# Fitting a nanobody to a DUF1398 family protein

This site on a DUF1398 family protein from *Actinospica* mixes aromatic and aliphatic surfaces with charges of both signs. A binder must cover the nonpolar patches while compensating the polar groups it strips of water.

Target sequence: MTAHELVAAAQQRGFAARPKVEGFPYLAEALRAAGVLRHEFLVPTATSLYTTTAGSAVLPSGRPVVTEPADVPAWNRSALLTAIEADKQGGEFPDFVAACWNAGVTRWIIDTAERTCTYVGGTEDDRYVENYPAVELP

Starting nanobody (VHH): QVQLQESGGGLVQAGGSLRLSCVASGRSIEDYYMVWFRQAPGKERKFVAAIGVTQTYYAESVKGRFTISRDNAKNTVHLQMNSLKPEDTAVYYCHSETEFRYRDYWGKGTQVTVSS

The two are predicted to dock like this:
């Protein structure tokens, strides 16, 4: 099984298992159980890099926010926290991606073992870490 | 407000075909994985097919018989169902998904009934 096939199968299980609210931990657990170690989302291009036990896979995940050369916006932790809260309250995914970009986020990194999502900006110090709970798949 | 509206279900004899449609409003399907699930009476909801940006996925039980497609300009996803079997009888639901957090909405579904 190739890396992108492994990711696809895990996504299918996760999509089927997750509830309509607070469902991300179930998707993440399906990914972990299938052998996905890390999912990095590159915000400006809306592309995903999955690191798995079967190698790495790149998926085009959405429409790019940035289509021309651009500087990374200044890191704004308060704007990022607002975007995260809005997303948890039921915002649209492309709005979240754009809000993250405008807050200076270049990528976020999901570590399936530690159950963290780390938002990273343009400099080494531009970081914010959030946790998500452990769940059991049905 | 976001709505997904399924249509195209009905009663069909085994071996027949149906084409389901799902029209989205309030949400651009281009930014989401679009997924069909189905639920037979007394059973759990099961994955049928999904279409991401470029990739398609199918449950093993429908491979070669069902084809998922999307028309981003019409904000519509389709499920072409050929060689239908009584086992395909279910309510079919269209759903949008992401690789991260989201709030979704499920429609009422569309009934597909395959008689033997």

All structures and changes in binding described here are predictions, not measurements. Numbering is sequential along each chain, without an antibody scheme. Each variant edits the baseline, the best binder so far, and is carried forward only where stated. Edited residues are the binder's, and the partners they touch are the target's.

## Y32S, F100A and D104S

Binder Tyr32 hydrogen-bonds to target Glu92 and rests against Phe93 and Pro94. Phe100 sits among nonpolar residues including Phe24, Phe93 and Trp108, while Asp104 touches Lys20. With these edits, predicted binding comes out far weaker than for the baseline. No reliable pose emerges; lost aromatic packing is a plausible cause.

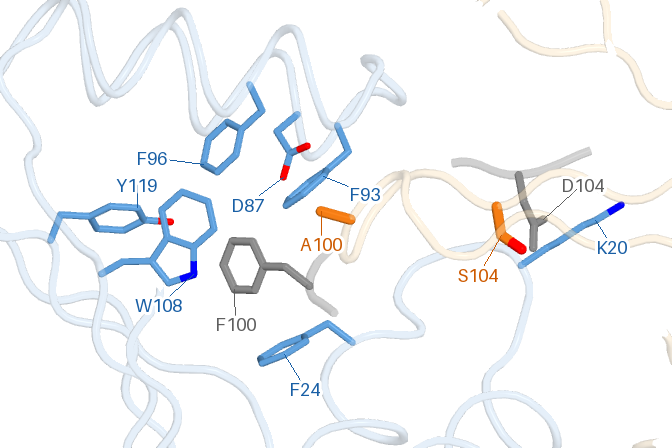
F100A and D104S overlaid on the baseline pose near target Lys20, Phe93 and Trp108, with old side chains gray, new ones orange and target residues blue. Each close-up shows one of several predicted models, with close polar atoms joined by dashes; the text counts only contacts that most of the models share.

## E30Y and E99K

Glu30 in CDR1 forms a salt bridge with target Arg63, and Glu99 in CDR3 hydrogen-bonds to Ser48, Tyr50 and Ser61. The computed effect on binding is strongly detrimental. The variant cannot be placed with confidence, perhaps because these partners favor carboxylates.

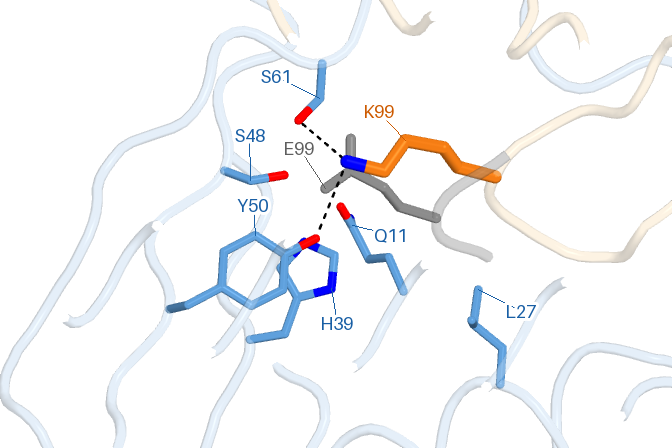
E99K beside target His39, Ser48, Tyr50 and Ser61.

## E30K

Here Glu30, the partner of target Arg63, changes alone. In this variant, the binder's modelled hold is far weaker. Its pose is uncertain, but losing the salt bridge and bringing like charges together probably explains the result.

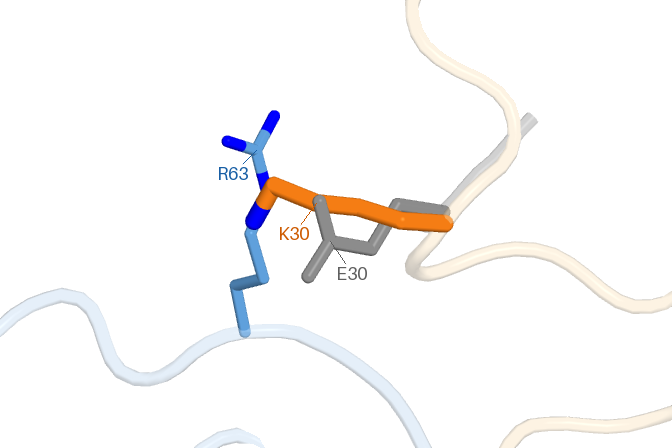
E30K overlaid on the baseline pose beside target Arg63.

## Y57H and R103H

Tyr57 in CDR2 lies against Ala8 and Gln12 of a target helix; Arg103 in CDR3 hydrogen-bonds to the Gln89 backbone. With histidine at both positions, the target is expected to find the binder a looser partner. His57 bonds to Gln11 and the Ala8 backbone, and His103 to Asp87. These new contacts do not explain the decline.

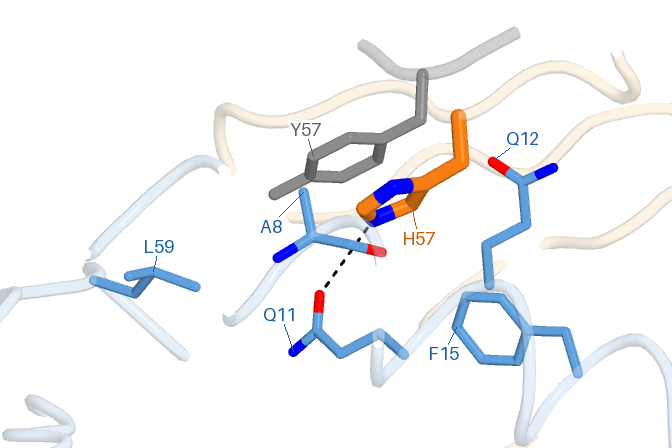
Y57H beside target Ala8, Gln11, Gln12 and Phe15.

## Q55G and Y57F

Gln55 in CDR2 grazes target Leu59 and Pro60, while Tyr57 meets the helix. Against the baseline, this variant loses heavily on predicted affinity. No dependable pose results. Glycine's flexibility or the missing tyrosine hydroxyl could be responsible.

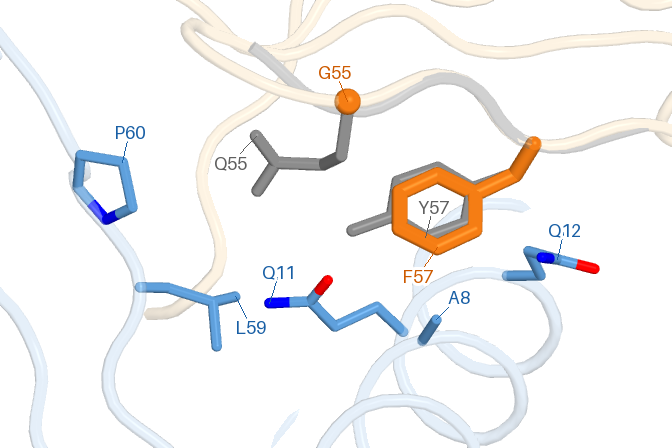
Q55G and Y57F overlaid on the baseline pose near target Ala8, Gln12, Leu59 and Pro60.

## R101Q

Arg101 in CDR3 forms salt bridges with target Asp87 and Glu130, bonds to Tyr119 and lies against Lys88. With R101Q, predicted binding comes out far stronger, and the variant becomes the baseline. Gln101 hydrogen-bonds to Asp87 and the Gly91 backbone, touches Phe93 and pairs backbone to backbone with Phe24. A shorter, neutral amide may fit better, keeping polar contacts without placing a positive charge beside Lys88.

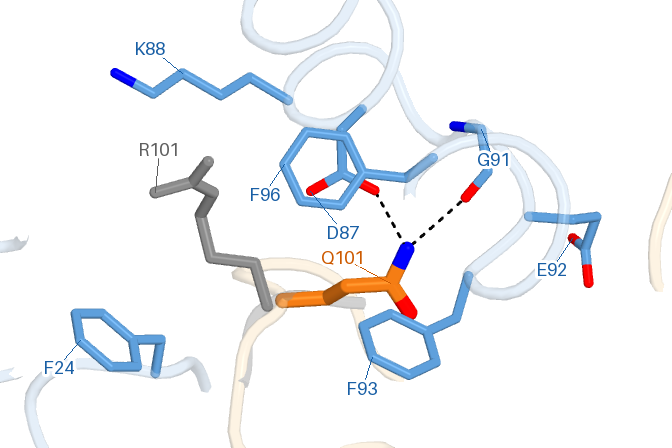
R101Q among target Phe24, Asp87, Lys88, Gly91 and Phe93.

## Y57W and D104Y

Tyr57 now covers target Ala8, Gln11, Gln12 and Phe15. Asp104 in CDR3 pairs with Arg18 but lies near Glu22. The computed effect on binding is favorable, and both edits are kept. Trp57 covers the same residues and bonds to the Ala8 backbone; Tyr104 bonds to Arg18 and the Gly23 backbone. The broader ring, relief of repulsion from Glu22, or both may contribute.

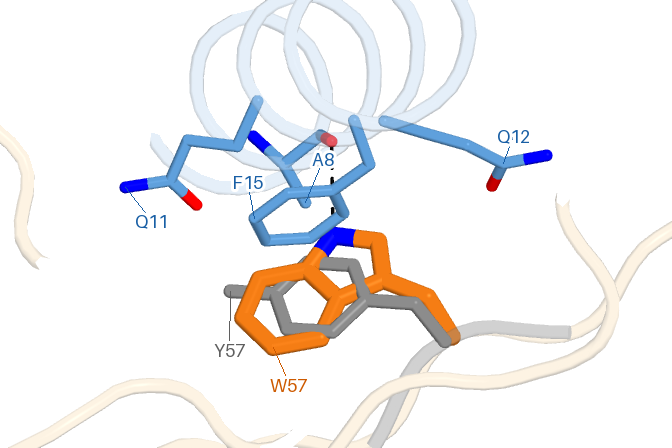
Y57W against target Ala8, Gln11, Gln12 and Phe15.

## Y33F, V53F and Y104G

Tyr33 in CDR1 bonds to target Gln11 and touches Phe15, Val53 in CDR2 meets Pro60 and Ser61, and Tyr104 contacts Arg18, Glu22 and Gly23. In this variant, the modelled hold is stronger, and all three edits enter the baseline. Phe33 retains Phe15, Phe53 extends along the loop to Gly62 and Arg63, and Gly104 makes almost no contact. Wider loop coverage may supply the gain, although no edit is isolated.

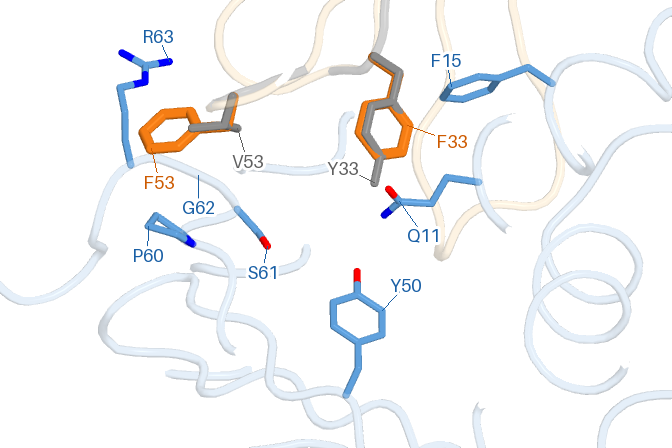
V53F and Y33F with target Gln11, Phe15 and Pro60 through Arg63.

## Y32G and H95K

Tyr32 in CDR1 bonds to target Glu92 and the Phe93 backbone, its ring against Phe93 and Pro94. His95 in CDR3 only brushes Arg18 and Glu22. With these edits, the target is expected to find the binder a much looser partner. Gly32 has no lasting contact, while Lys95 pairs with Glu22 but approaches Arg18. Either the lost ring or the new repulsion could outweigh that salt bridge.

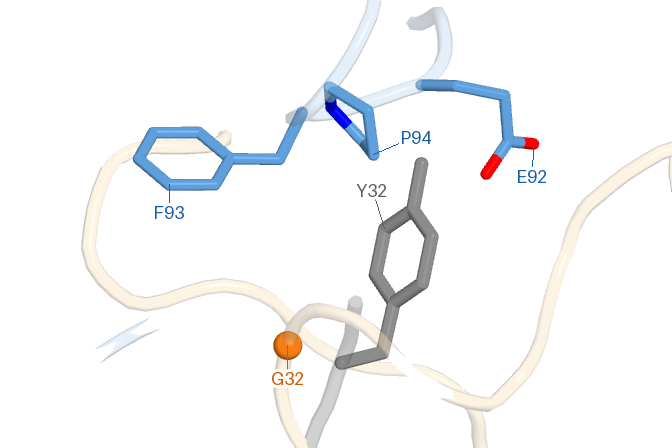
Y32G beside target Glu92, Phe93 and Pro94.

## S28Q and R103I

Ser28 in CDR1 hydrogen-bonds to target Arg63, while Arg103 now merely skims Glu22, Gln89 and Gly90. Against the baseline, this variant roughly ties on predicted affinity and is not kept. Both new side chains make only glancing contact, suggesting that these positions are peripheral.

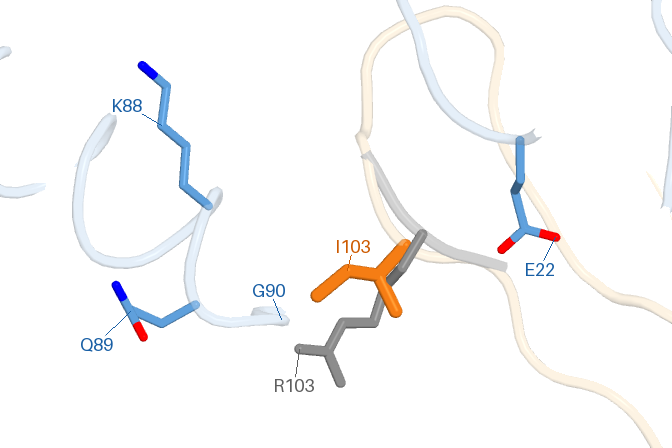
R103I near target Glu22, Lys88, Gln89 and Gly90.

## E99N, R103L and G104D

Glu99 bonds to target Gln11 and Tyr50 and touches Leu27 and His39; Arg103 and Gly104 hardly reach the target. With these edits, predicted binding comes out weaker. Asn99 keeps His39 and Tyr50 but loses Gln11 and Leu27, Leu103 stays marginal, and Asp104 pairs with Arg18 beside Glu22. Shorter reach at 99 or renewed repulsion at 104 may be the cost.

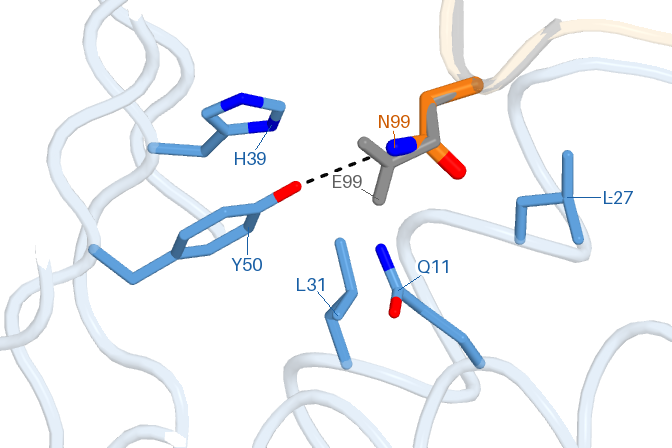
E99N among target Gln11, Leu27, His39 and Tyr50.

## E97Q and Q101Y

Glu97 in CDR3 touches target Phe15 and pairs with Arg18, while Gln101 bonds to Phe24, Asp87 and Gly91. The computed effect on binding is strongly detrimental. Gln97 replaces the salt bridge with a hydrogen bond, and Tyr101 scarcely reaches Asp87. Either loss of polar anchoring could matter.

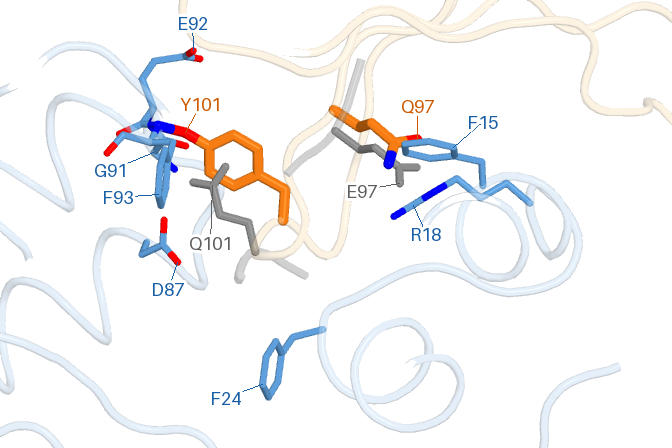
Q101Y and E97Q with target Phe15, Arg18, Phe24 and Asp87.

## D31G, T54N and E97D

Asp31 in CDR1 pairs with target Arg63 and touches Pro94, Thr54 in CDR2 rests on Pro60, and Glu97 spans Phe15 and Arg18. In this variant, the modelled hold is far weaker. Gly31 and Asn54 retain little contact, while Asp97 keeps its salt bridge but leaves Phe15. The lost Arg63 pairing and thinner packing are plausible causes.

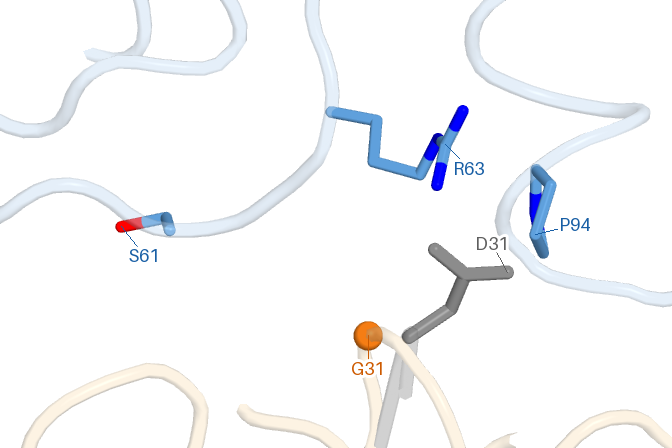
D31G near target Ser61, Arg63 and Pro94.

## F100Y, Q101Y and Y102E

In CDR3, Phe100 nestles among target His39, Phe41, Phe93, Trp108 and Ile110. Gln101 bonds to Phe24, Asp87 and Gly91, and Tyr102 touches Phe24, Pro25 and Lys88. With these edits, the target is expected to find the binder an essentially unchanged partner, so the baseline stays. Tyr100 bonds to His39 and Trp108, Tyr101 moves toward Phe15 and Arg18, and Glu102 bonds to the Phe24 backbone. The loop appears to rearrange, with new contacts offsetting those lost.

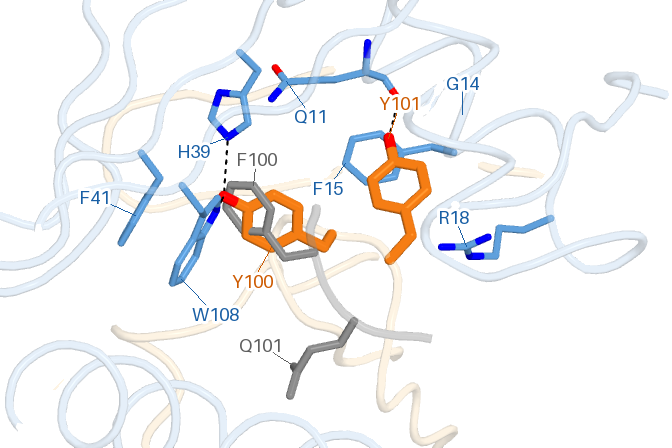
F100Y and Q101Y among target Phe15, Arg18, His39 and Trp108.

## Y32L, A50G and W57Y

Tyr32 engages target Glu92 through Pro94. In CDR2, Ala50 touches Phe15 and Trp57 lies along the same helix. Against the baseline, this variant loses heavily on predicted affinity. Without a trustworthy pose, the reason is uncertain, though leucine lacks tyrosine's hydroxyl and all three edits reduce packing surface.

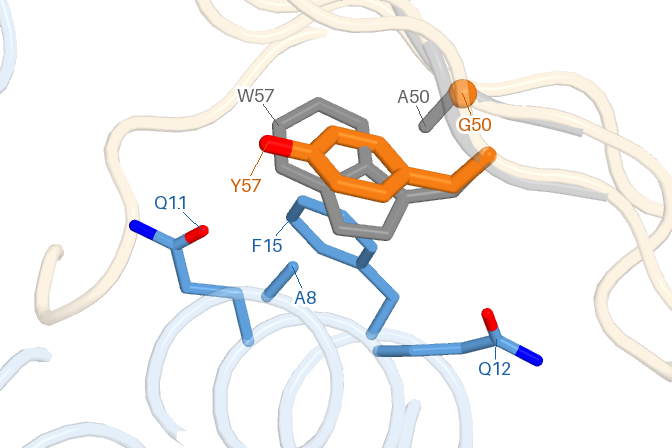
W57Y and A50G overlaid on the baseline pose beside target Ala8, Gln11, Gln12 and Phe15.

## What the target asks of a binder

The best design carries Y33F, V53F, Y57W, R101Q and D104G. Its interface is confidently modelled, and its predicted binding is far stronger than at the start.

Final sequence: QVQLQESGGGLVQAGGSLRLSCVASGRSIEDYFMVWFRQAPGKERKFVAAIGFTQTWYAESVKGRFTISRDNAKNTVHLQMNSLKPEDTAVYYCHSETEFQYRGYWGKGTQVTVSS

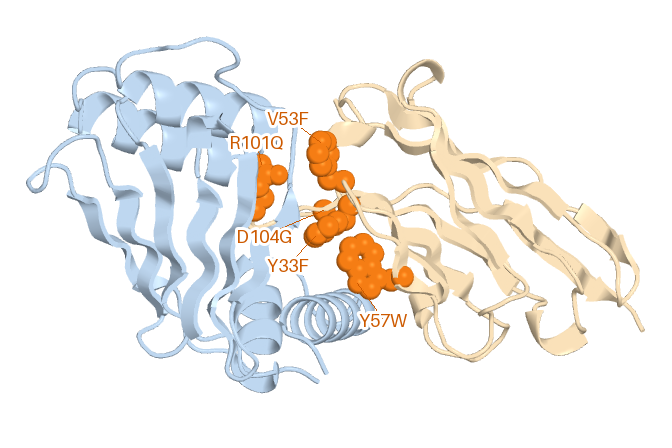
The final complex, with the target pale blue, the binder pale orange and side chains that differ from the start as orange spheres.

The predictions favor aromatic binder residues over the nonpolar patches: Tyr32 at target Phe93 and Pro94, Phe33 and Trp57 around Phe15, Phe53 along the Pro60 loop, and a ring at 100 beside Trp108. They also favor acids at binder positions 30 and 31 facing Arg63, Glu97 facing Arg18, and Glu99 reaching Gln11 and Tyr50. Only the preferences for glutamate over lysine at 30 and glutamine over arginine at 101 rest on single edits; the rest are inferred from combinations.

Binder positions 28 and 103 appear more tolerant, and 104 needs no side chain. The predictions argue against a positive charge at 30 and, less directly, against removing the rings at 32 or 100, shortening or neutralizing the anchoring acids, or placing an acid beside target Glu22.